The target was a carboxymuconolactone decarboxylase family protein from Desulfovibrionaceae.

Target sequence: MLIIDHLTRENATGLVKDFYSRIPETIEIPAPMLVMSGSEGLFEKLAGTMSYFGAHESFEPYIPAAIRYIIASLKGYQACIDFNEKLLMAMGVDTEELKTLATDPLKSNFAPNERALLDFAKLAVTRPEEIDAETLEAIKAEGWKESDLVDAVYHAASVGATEVLTKTFSI

Starting nanobody, numbered sequentially along the chain: QVQLVESGGGLVQSGDSLRLSCTASGRTIKYYFMGWYRQAPGKRRELVADITGAGTTNYADSVKGRFTISRDNTKDTVYLQMNSLKPEDTAVYYCNALVPGLGYDYWGKGTQVTVSS

Structure prediction before any mutation:
Amino acid sequence: MLIIDHLTRENATGLVKDFYSRIPETIEIPAPMLVMSGSEGLFEKLAGTMSYFGAHESFEPYIPAAIRYIIASLKGYQACIDFNEKLLMAMGVDTEELKTLATDPLKSNFAPNERALLDFAKLAVTRPEEIDAETLEAIKAEGWKESDLVDAVYHAASVGATEVLTKTFSI
Amino acid sequence: QVQLVESGGGLVQSGDSLRLSCTASGRTIKYYFMGWYRQAPGKRRELVADITGAGTTNYADSVKGRFTISRDNTKDTVYLQMNSLKPEDTAVYYCNALVPGLGYDYWGKGTQVTVSS
């Protein structure tokens, strides 16, 4: 239960309403989005960031959700796991693929370059000190730009930020 | 980038059927939520029907039972079969491709459907 004022699907207007409408009605608005709706200025900037990932020129549309799912699974962040599981399933990713993705992205049925990117994002969050120039060259050889690598790592790290926001303002 | 092109609109009589098509280019539509919206003169754009990547459909109450949305991912095409058309179905129909949860979607330019009584 959130302990601060926030906007819901029913009372949101403007930008917040636009973003809520892009989450399927069968899926509850995630707590971090509810929390951020209480800060209009921050919500606007983060909405721009989310739109950047939605229109990402290199990532297939499921990649950001897959990144979040992997990281949430590592952290045991159940609300984030459930939300991204529902999104991925609604996009057509089957249940067995989700179990594999949570356990070992390299064994998933994603394209070889996508598996490499997902595993790289996981490594960045868990053991960033193991990443060196040879690692970057190997990932770039899969066709990823350096900006794609920055984007994947940033998106992966953001799961932790959303966890802090949710825990701070909930009981 | 996704580009959406609608076709199949036109002038028909009340009770007729019409099939709209929306063909995507730039990316496969397989993982996008696809939808049809419509906008009548002087009114706000409203959802008509949508279909998830997994194939689950949803319809506005005003068209339920008369319209059917479907997708053919091998042709990157989404369809709207419109049966038992009524004058109040007159509108510009727009195709939409949505990345759920990330706040971004793509729109076609629209196709006119006019239903005379």
């Amino acid at each position: 239960m959130l302990i601060i004022d926030h906007l819901t699907r029913e009372n949101a207007t403007g930008l917040v309403k636009d973003f809520y409408s892009r989450i399927p009605e069968t899926i509850e608005i995630p707590a971090p989005m509810l929390v951020m709706s209480g800060s209009e200025g921050l919500f606007e900037k983060l909405a721009g960031t989310m739109s950047y990932f939605g229109a990402h020129e290199s990532f297939e549309p499921y990649i950001p959700a897959a990144i979040r799912y992997i990281i949430a699974s590592l952290k045991g962040y159940q609300a984030c796991i459930d939300f991204n599981e529902k999104l991925l399933m609604a996009m057509g990713v089957d249940t067995e693929e989700l179990k594999t993705l949570a356990t070992d992205p390299l064994k998933s049925n994603f394209a070889p370059n996508e598996r490499a990117l997902l595993d790289f994002a996981k490594l960045a969050v868990t053991r960033p000190e193991e990443i060196d120039a040879e690692t970057l060259e190997a990932i770039k050889a899969e066709g990823w730009k350096e900006s794609d690598l920055v984007d994947a790592v940033y998106h992966a790290a953001s799961v932790g930020a959303t966890e802090v926001l949710t825990k701070t303002f909930s009981i | 980038q996704v580009q959406l092109v609608e076709s199949g609109g036109g002038l028909v009589q009340s009770g007729d059927s019409l099939r709209l098509s929306c063909t995507a280019s730039g990316r496969t539509i397989k993982y996008y939520f696809m939808g049809w919206y419509r906008q009548a003169p002087g009114k706000r754009r409203e959802l008509v029907a949508d279909i998830t990547g997994a194939g689950t459909t949803n319809y506005a109450d005003s068209v339920k039972g008369r319209f059917t949305i479907s997708r053919d991912n091998t042709k990157d095409t989404v369809y709207l079969q419109m049966n038992s058309l009524k004058p109040e179905d007159t509108a510009v129909y727009y195709c939409n491709a949505l990345v759920p949860g990330l706040g971004y979607d793509y729109w076609g330019k629209g196709t006119q459907v006019t239903v005379s009584s």

All structures and changes in binding described here were computed, and none was checked by experiment.

## Trial 1: Y32T

In the nanobody's CDR1, Y32T replaced a tyrosine that lay against target Pro61. The substitution was predicted to be severely damaging. No reliable binding pose emerged, perhaps because threonine lacks the broad ring that stacks well on proline.

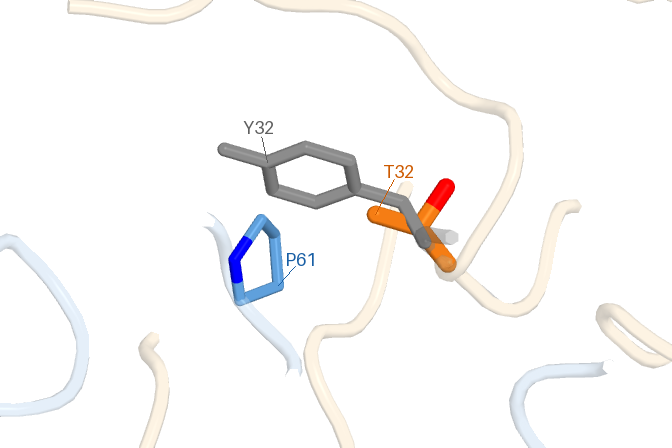
Y32T near target Pro61, with the old side chain gray, the new one orange and target residues blue. Dashes in these pictures mark polar contacts in a single prediction; the text goes by what most predictions agree on, which may be fewer bonds.

## Trial 2: R27Y

Arg27, also in CDR1, hydrogen-bonded to the backbone of target loop residues His56, Glu57 and Phe59. R27Y was expected to reduce affinity sharply. The variant could not be placed with confidence. Arginine can donate hydrogen bonds to several carbonyls at once, which tyrosine probably could not imitate.

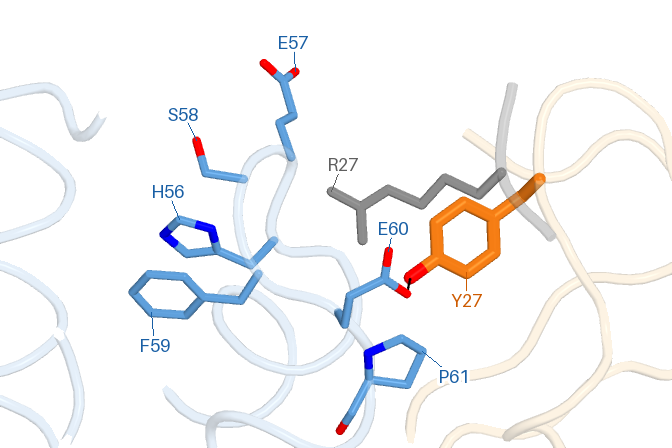
R27Y beside the target loop from His56 to Pro61.

## Trial 3: T52S

T52S removed a methyl group from a CDR2 threonine that only grazed target Ala90. It was predicted to be neutral and was not kept. Serine settled against Ala90 while binder Phe33 lost contact with target Met91, and the methyl appeared dispensable.

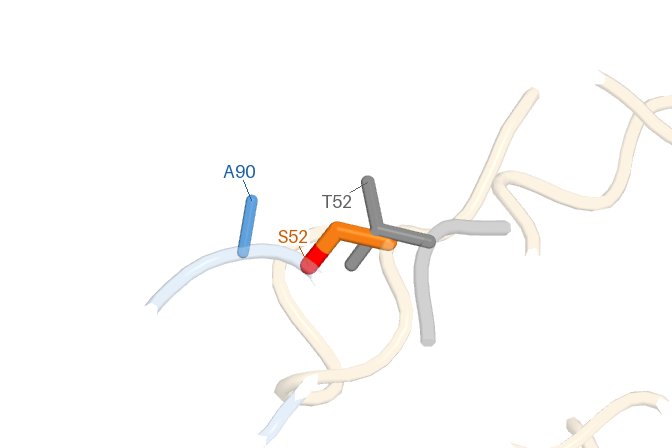
T52S next to target Ala90.

## Trial 4: A54L

Ala54 in CDR2 rested on target Ala90 and shared a backbone hydrogen bond with it. The A54L variant was predicted to bind more weakly. Leucine reached target Met89, Ala90 and Gly92, but the hydrogen bond disappeared, suggesting that its bulk held the backbones apart.

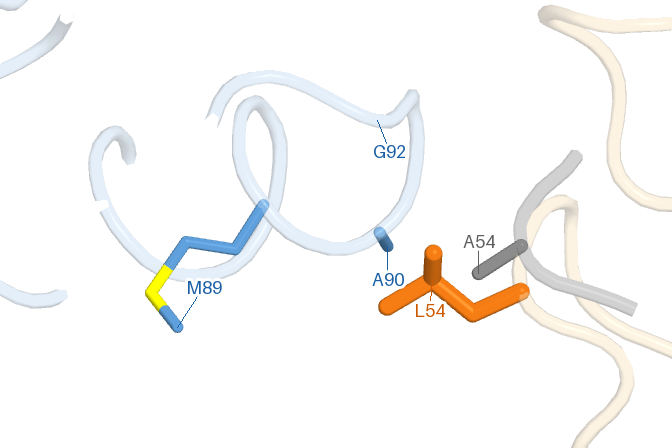
A54L with target Met89, Ala90 and Gly92.

## Trial 5: L102Q

L102Q put an amide in place of a CDR3 leucine that touched target Phe53, Gly54 and Pro64. This was expected to enhance affinity, and the variant replaced the starting design as the current lead.

Gln102 kept the contacts with Gly54 and Pro64 and hydrogen-bonded to target Arg68 and the backbone of Met50, while its own backbone bonded to that of Ser51. These gains apparently outweighed the loss of the Phe53 contact and of a bond from binder Gly103 to target Arg22. The site seemed to offer polar partners that leucine could not use.

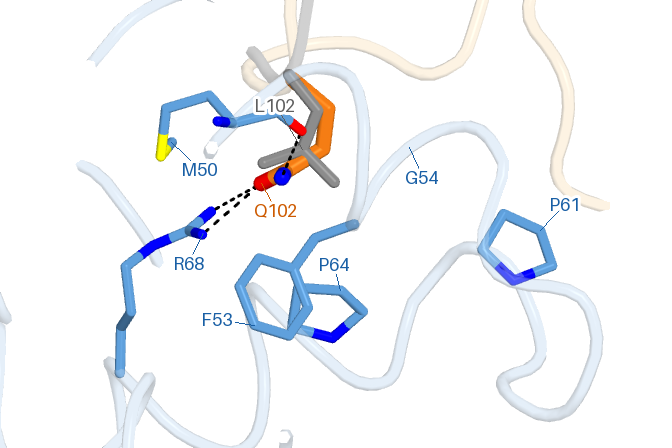
L102Q among target Met50, Phe53, Gly54, Pro64 and Arg68.

## Trial 6: G53D

The binder's Gly53, in CDR2, made a backbone hydrogen bond with target Ala90. G53D was predicted to be highly deleterious, and modelling gave no dependable pose. A likely reason was that aspartate forced both bulk and charge against the end of a target helix.

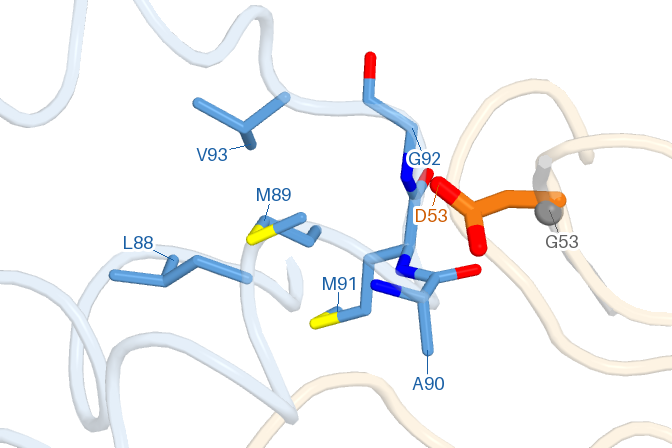
G53D laid onto the earlier design's pose, near target residues Leu88 to Val93.

## Trial 7: A54L

A54L was next made in the lead carrying Gln102, where binder Ala54 still touched and hydrogen-bonded to target Ala90. Weaker binding was again predicted. Leucine once more spread over target Met89, Ala90 and Gly92 without the backbone bond, and binder Phe33 left target Met91. The repetition pointed to a local problem of fit.

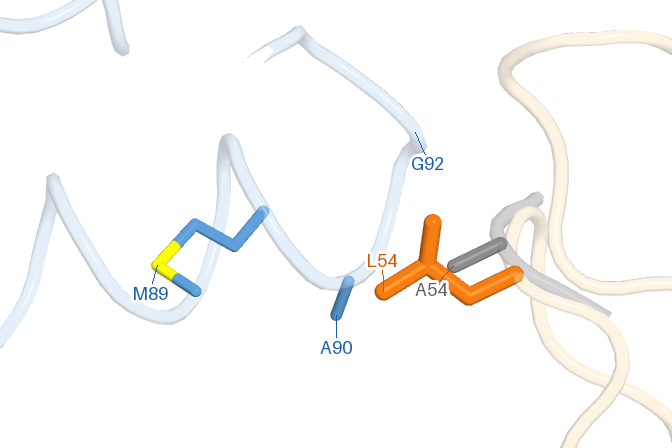
A54L alongside target Met89, Ala90 and Gly92.

## Trial 8: G53Q

G53Q gave an uncharged side chain to the CDR2 glycine that bonded to the backbone of target Ala90. It was expected to reduce affinity.

Gln53 leaned on Ala90, but binder residues 53 and 54 both lost their backbone bonds to it. Binder Phe33 moved from target Ala90 and Met91 to Ile27, and binder Arg27 and Tyr31 picked up target Pro61. Since both glutamine and aspartate were unfavorable, the position probably had little room for a side chain.

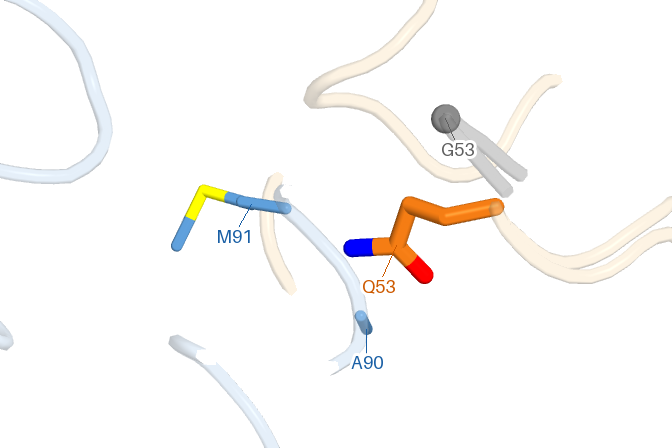
G53Q near target Ala90 and Met91.

## Trial 9: R27N

R27N shortened and neutralized the CDR1 arginine that bonded to target His56, Glu57 and Phe59. The prediction was that it would be damaging. Asn27 merely brushed target Glu60 and Pro61, and binder Phe33 lost target Met91. Contacts gained from binder Tyr31 to target Pro61 and from binder Gly103 to target Arg22 did not compensate. Polarity alone seemed insufficient without arginine's reach and charge.

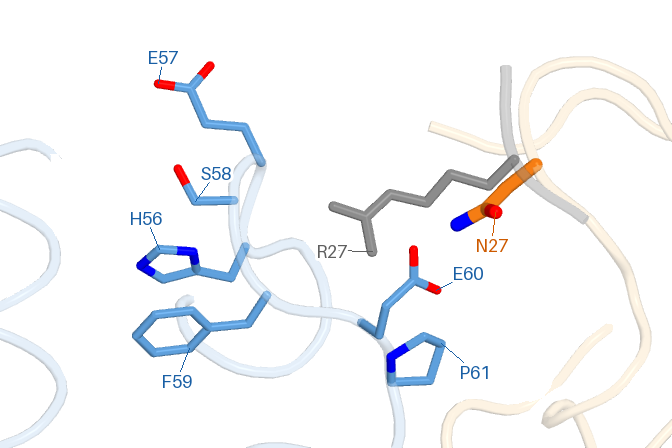
R27N by target loop residues His56 to Pro61.

## Trial 10: Y31K

Tyr31 in CDR1 packed against target Tyr62 and Met91. With Y31K, the nanobody was predicted to bind far more weakly. No convincing complex was obtained, plausibly because a flexible, charged lysine suited this largely nonpolar patch poorly.

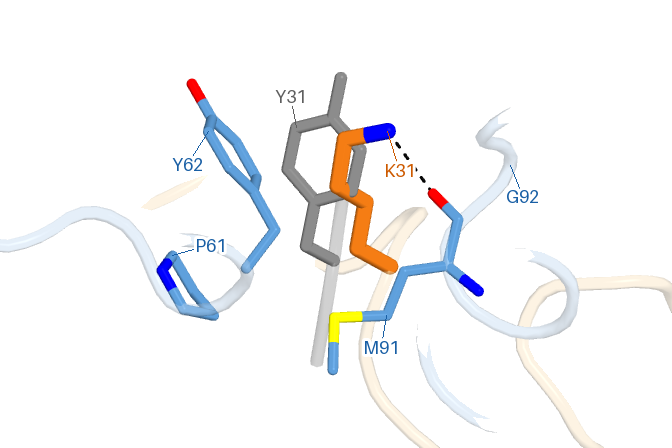
Y31K with target Pro61, Tyr62 and Met91.

## Trial 11: Y104F

Y104F removed the hydroxyl from a CDR3 tyrosine lying on target Ser51, Gly54 and Ala55. It was predicted to be tolerated, with no clear gain, so the lead kept tyrosine. Phenylalanine covered the same residues, implying that the ring did the work on this helical surface of small side chains.

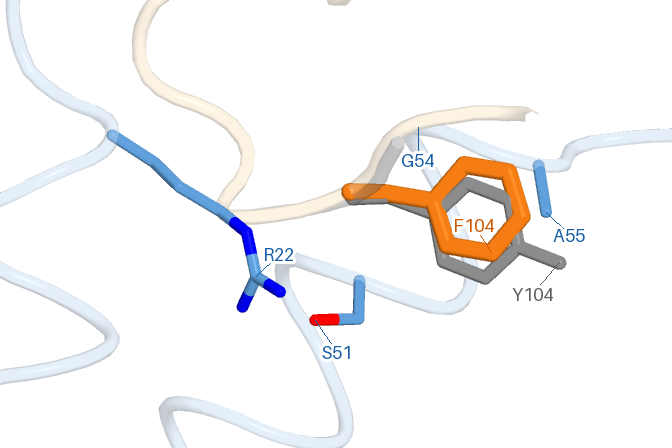
Y104F over target Ser51, Gly54 and Ala55.

## Trial 12: G103W

In the current lead, CDR3 Gly103 made a backbone hydrogen bond to target Ser51. G103W was predicted to be strongly advantageous, and this variant, carrying Gln102 and Trp103, became the current lead.

In place of that bond, the indole nestled against target Phe19, Ile23, Pro24 and Ile27, and binder Gln102 gained contact with target Phe53. Tryptophan most likely buried a hydrophobic site that glycine had left unfilled.

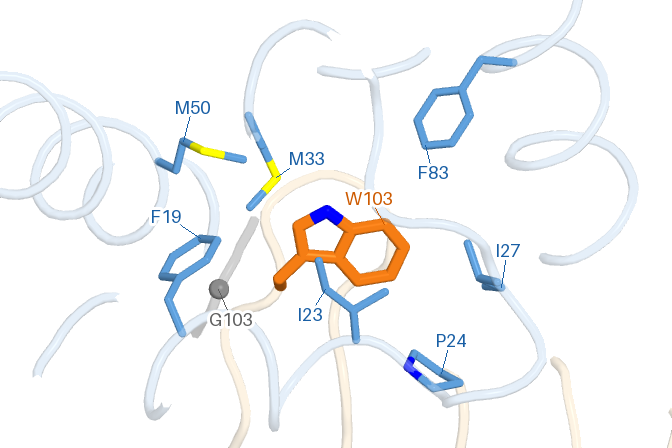
G103W among target Phe19, Ile23, Pro24 and Ile27.

## Trial 13: Y31Q

Y31Q exchanged the CDR1 ring on target Tyr62 and Met91 for a neutral amide. The substitution was predicted to be deleterious. Gln31 touched both residues and also target Pro61, while binder Phe33 lost Met91. Touching the same residues was apparently not enough, perhaps because an amide buries less nonpolar surface than a ring.

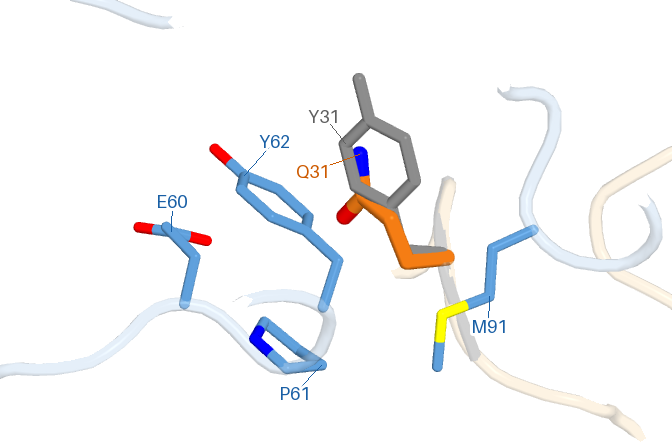
Y31Q beside target Pro61, Tyr62 and Met91.

## Trial 14: V99E

Val99 in CDR3 sat against target Gly54 and Pro61. Lower affinity was expected for V99E.

Glutamate retained both contacts, but binder Gln102 lost target Pro64 and its hydrogen bond to Met50, now only packing on that residue. Binder Phe33 lost target Met91, and binder Tyr31 gained target Pro61. A carboxylate on this nonpolar spot probably paid a desolvation cost and unsettled its neighbors.

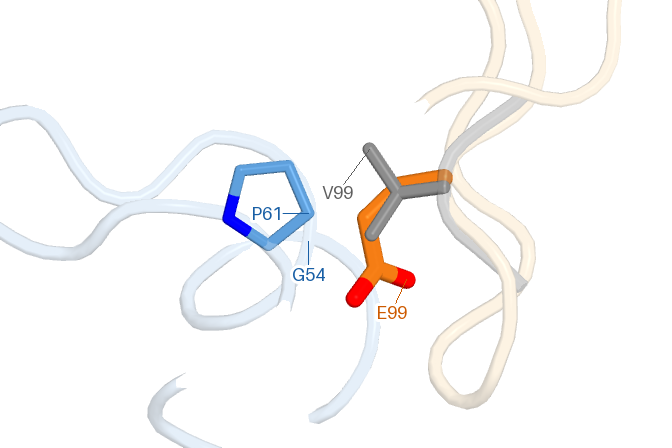
V99E with target Gly54 and Pro61.

## Trial 15: Y104I

Y104I placed a branched aliphatic side chain where the CDR3 tyrosine covered target Ser51, Gly54 and Ala55. It was predicted to be very damaging. Isoleucine reached only Gly54, and contacts shifted at binder Phe33, Leu98 and Gln102, the last losing target Phe53. Given the result with phenylalanine, the surface appeared to need a flat ring as well as hydrophobicity.

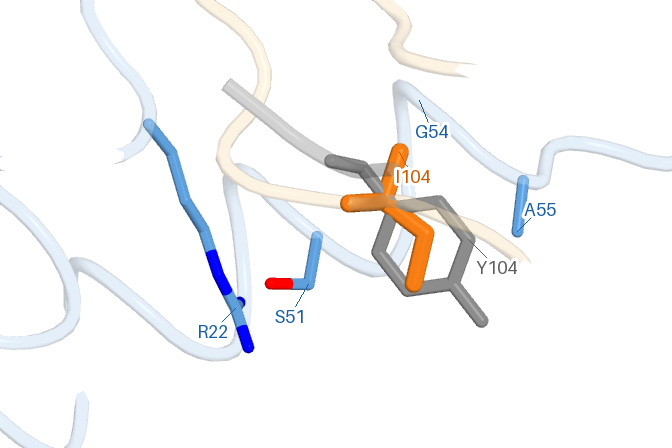
Y104I near target Ser51, Gly54 and Ala55.

## Trial 16: Y31F

Y31F took the hydroxyl off the CDR1 tyrosine resting on target Tyr62 and Met91. The predicted effect was neutral, and the lead was unchanged. Phe31 made the same contacts. Set beside lysine and glutamine, this suggested that the aromatic ring was what mattered.

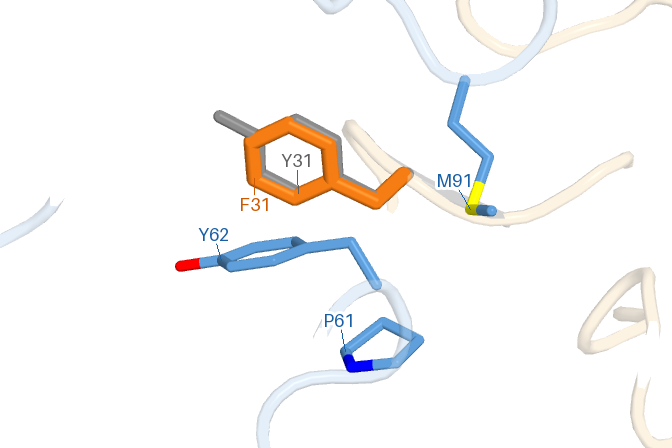
Y31F against target Pro61, Tyr62 and Met91.

## Trial 17: Y106H

Tyr106 in CDR3 made only glancing contact with target Gly54 and Ala55. Y106H was expected to reduce affinity greatly. Histidine had no persistent target contact, and binder Val99 lost target Gly54. These small changes did not explain so large an effect, though tyrosine may have supported the shape of CDR3.

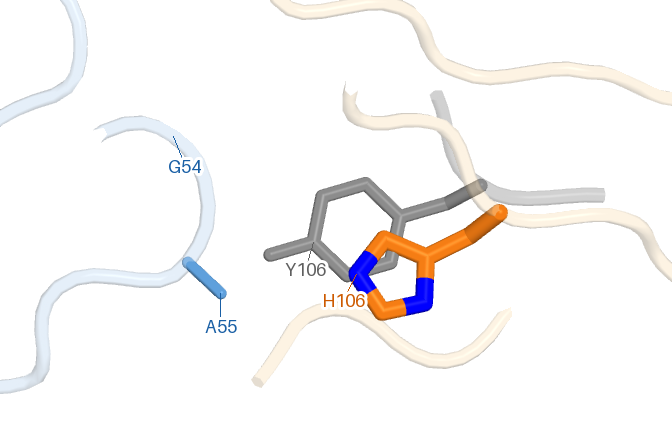
Y106H near target Gly54 and Ala55.

## Trial 18: A54S

A54S added a hydroxyl to the CDR2 alanine that touched and hydrogen-bonded to target Ala90. The variant was predicted to bind about as tightly as the lead and was not adopted. Serine preserved both interactions, consistent with a position that accepted small residues but was crowded by leucine.

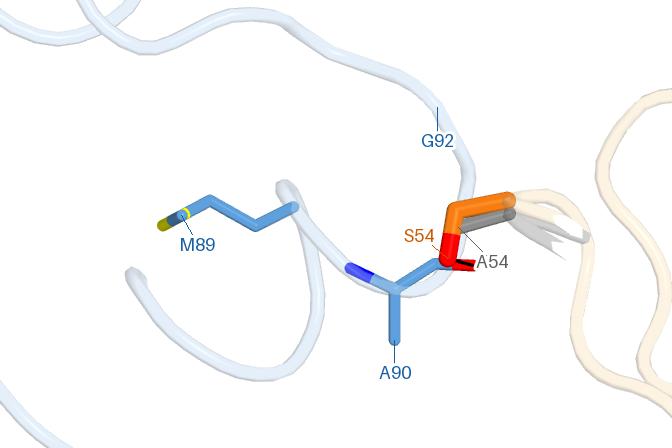
A54S next to target Met89, Ala90 and Gly92.

## What the target wanted

The best design carried L102Q and G103W. It was predicted to bind much more tightly than the starting nanobody, with a confidently modelled interface.

Final sequence: QVQLVESGGGLVQSGDSLRLSCTASGRTIKYYFMGWYRQAPGKRRELVADITGAGTTNYADSVKGRFTISRDNTKDTVYLQMNSLKPEDTAVYYCNALVPGQWYDYWGKGTQVTVSS

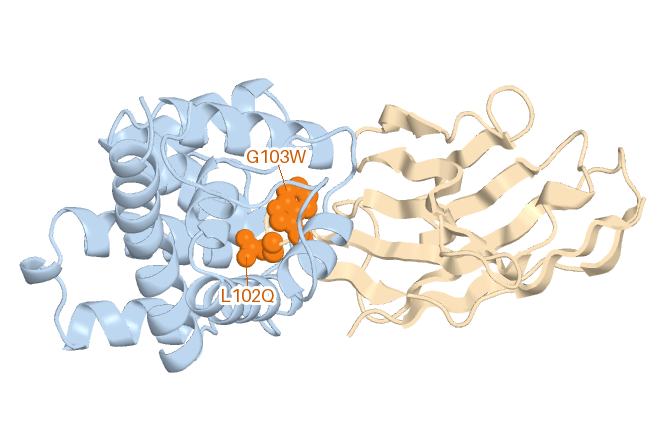
The final complex, with the target pale blue, the binder pale orange and the side chains that differ from the start as orange spheres.

In CDR3, the predictions favored tryptophan at 103 for the hydrophobic site around target Phe19, Ile23, Pro24 and Ile27, and glutamine at 102 for hydrogen bonds to target Met50 and Arg68. They also favored an aromatic ring at 104 over the target helix, nonpolar valine at 99 and retention of Tyr106.

In CDR1, they favored arginine at 27, which held the target loop's backbone and formed a salt bridge with its Glu60 in the final model. Rings were preferred at 31, on target Tyr62 and Met91, and at 32, on target Pro61. In CDR2, glycine at 53 and alanine or serine at 54 allowed backbone pairing with target Ala90.

The changes to avoid, by these predictions, were added bulk at binder positions 53 and 54, charge at 31 or 99, replacement of Arg27 or Tyr106, and loss of the rings at 31, 32 and 104.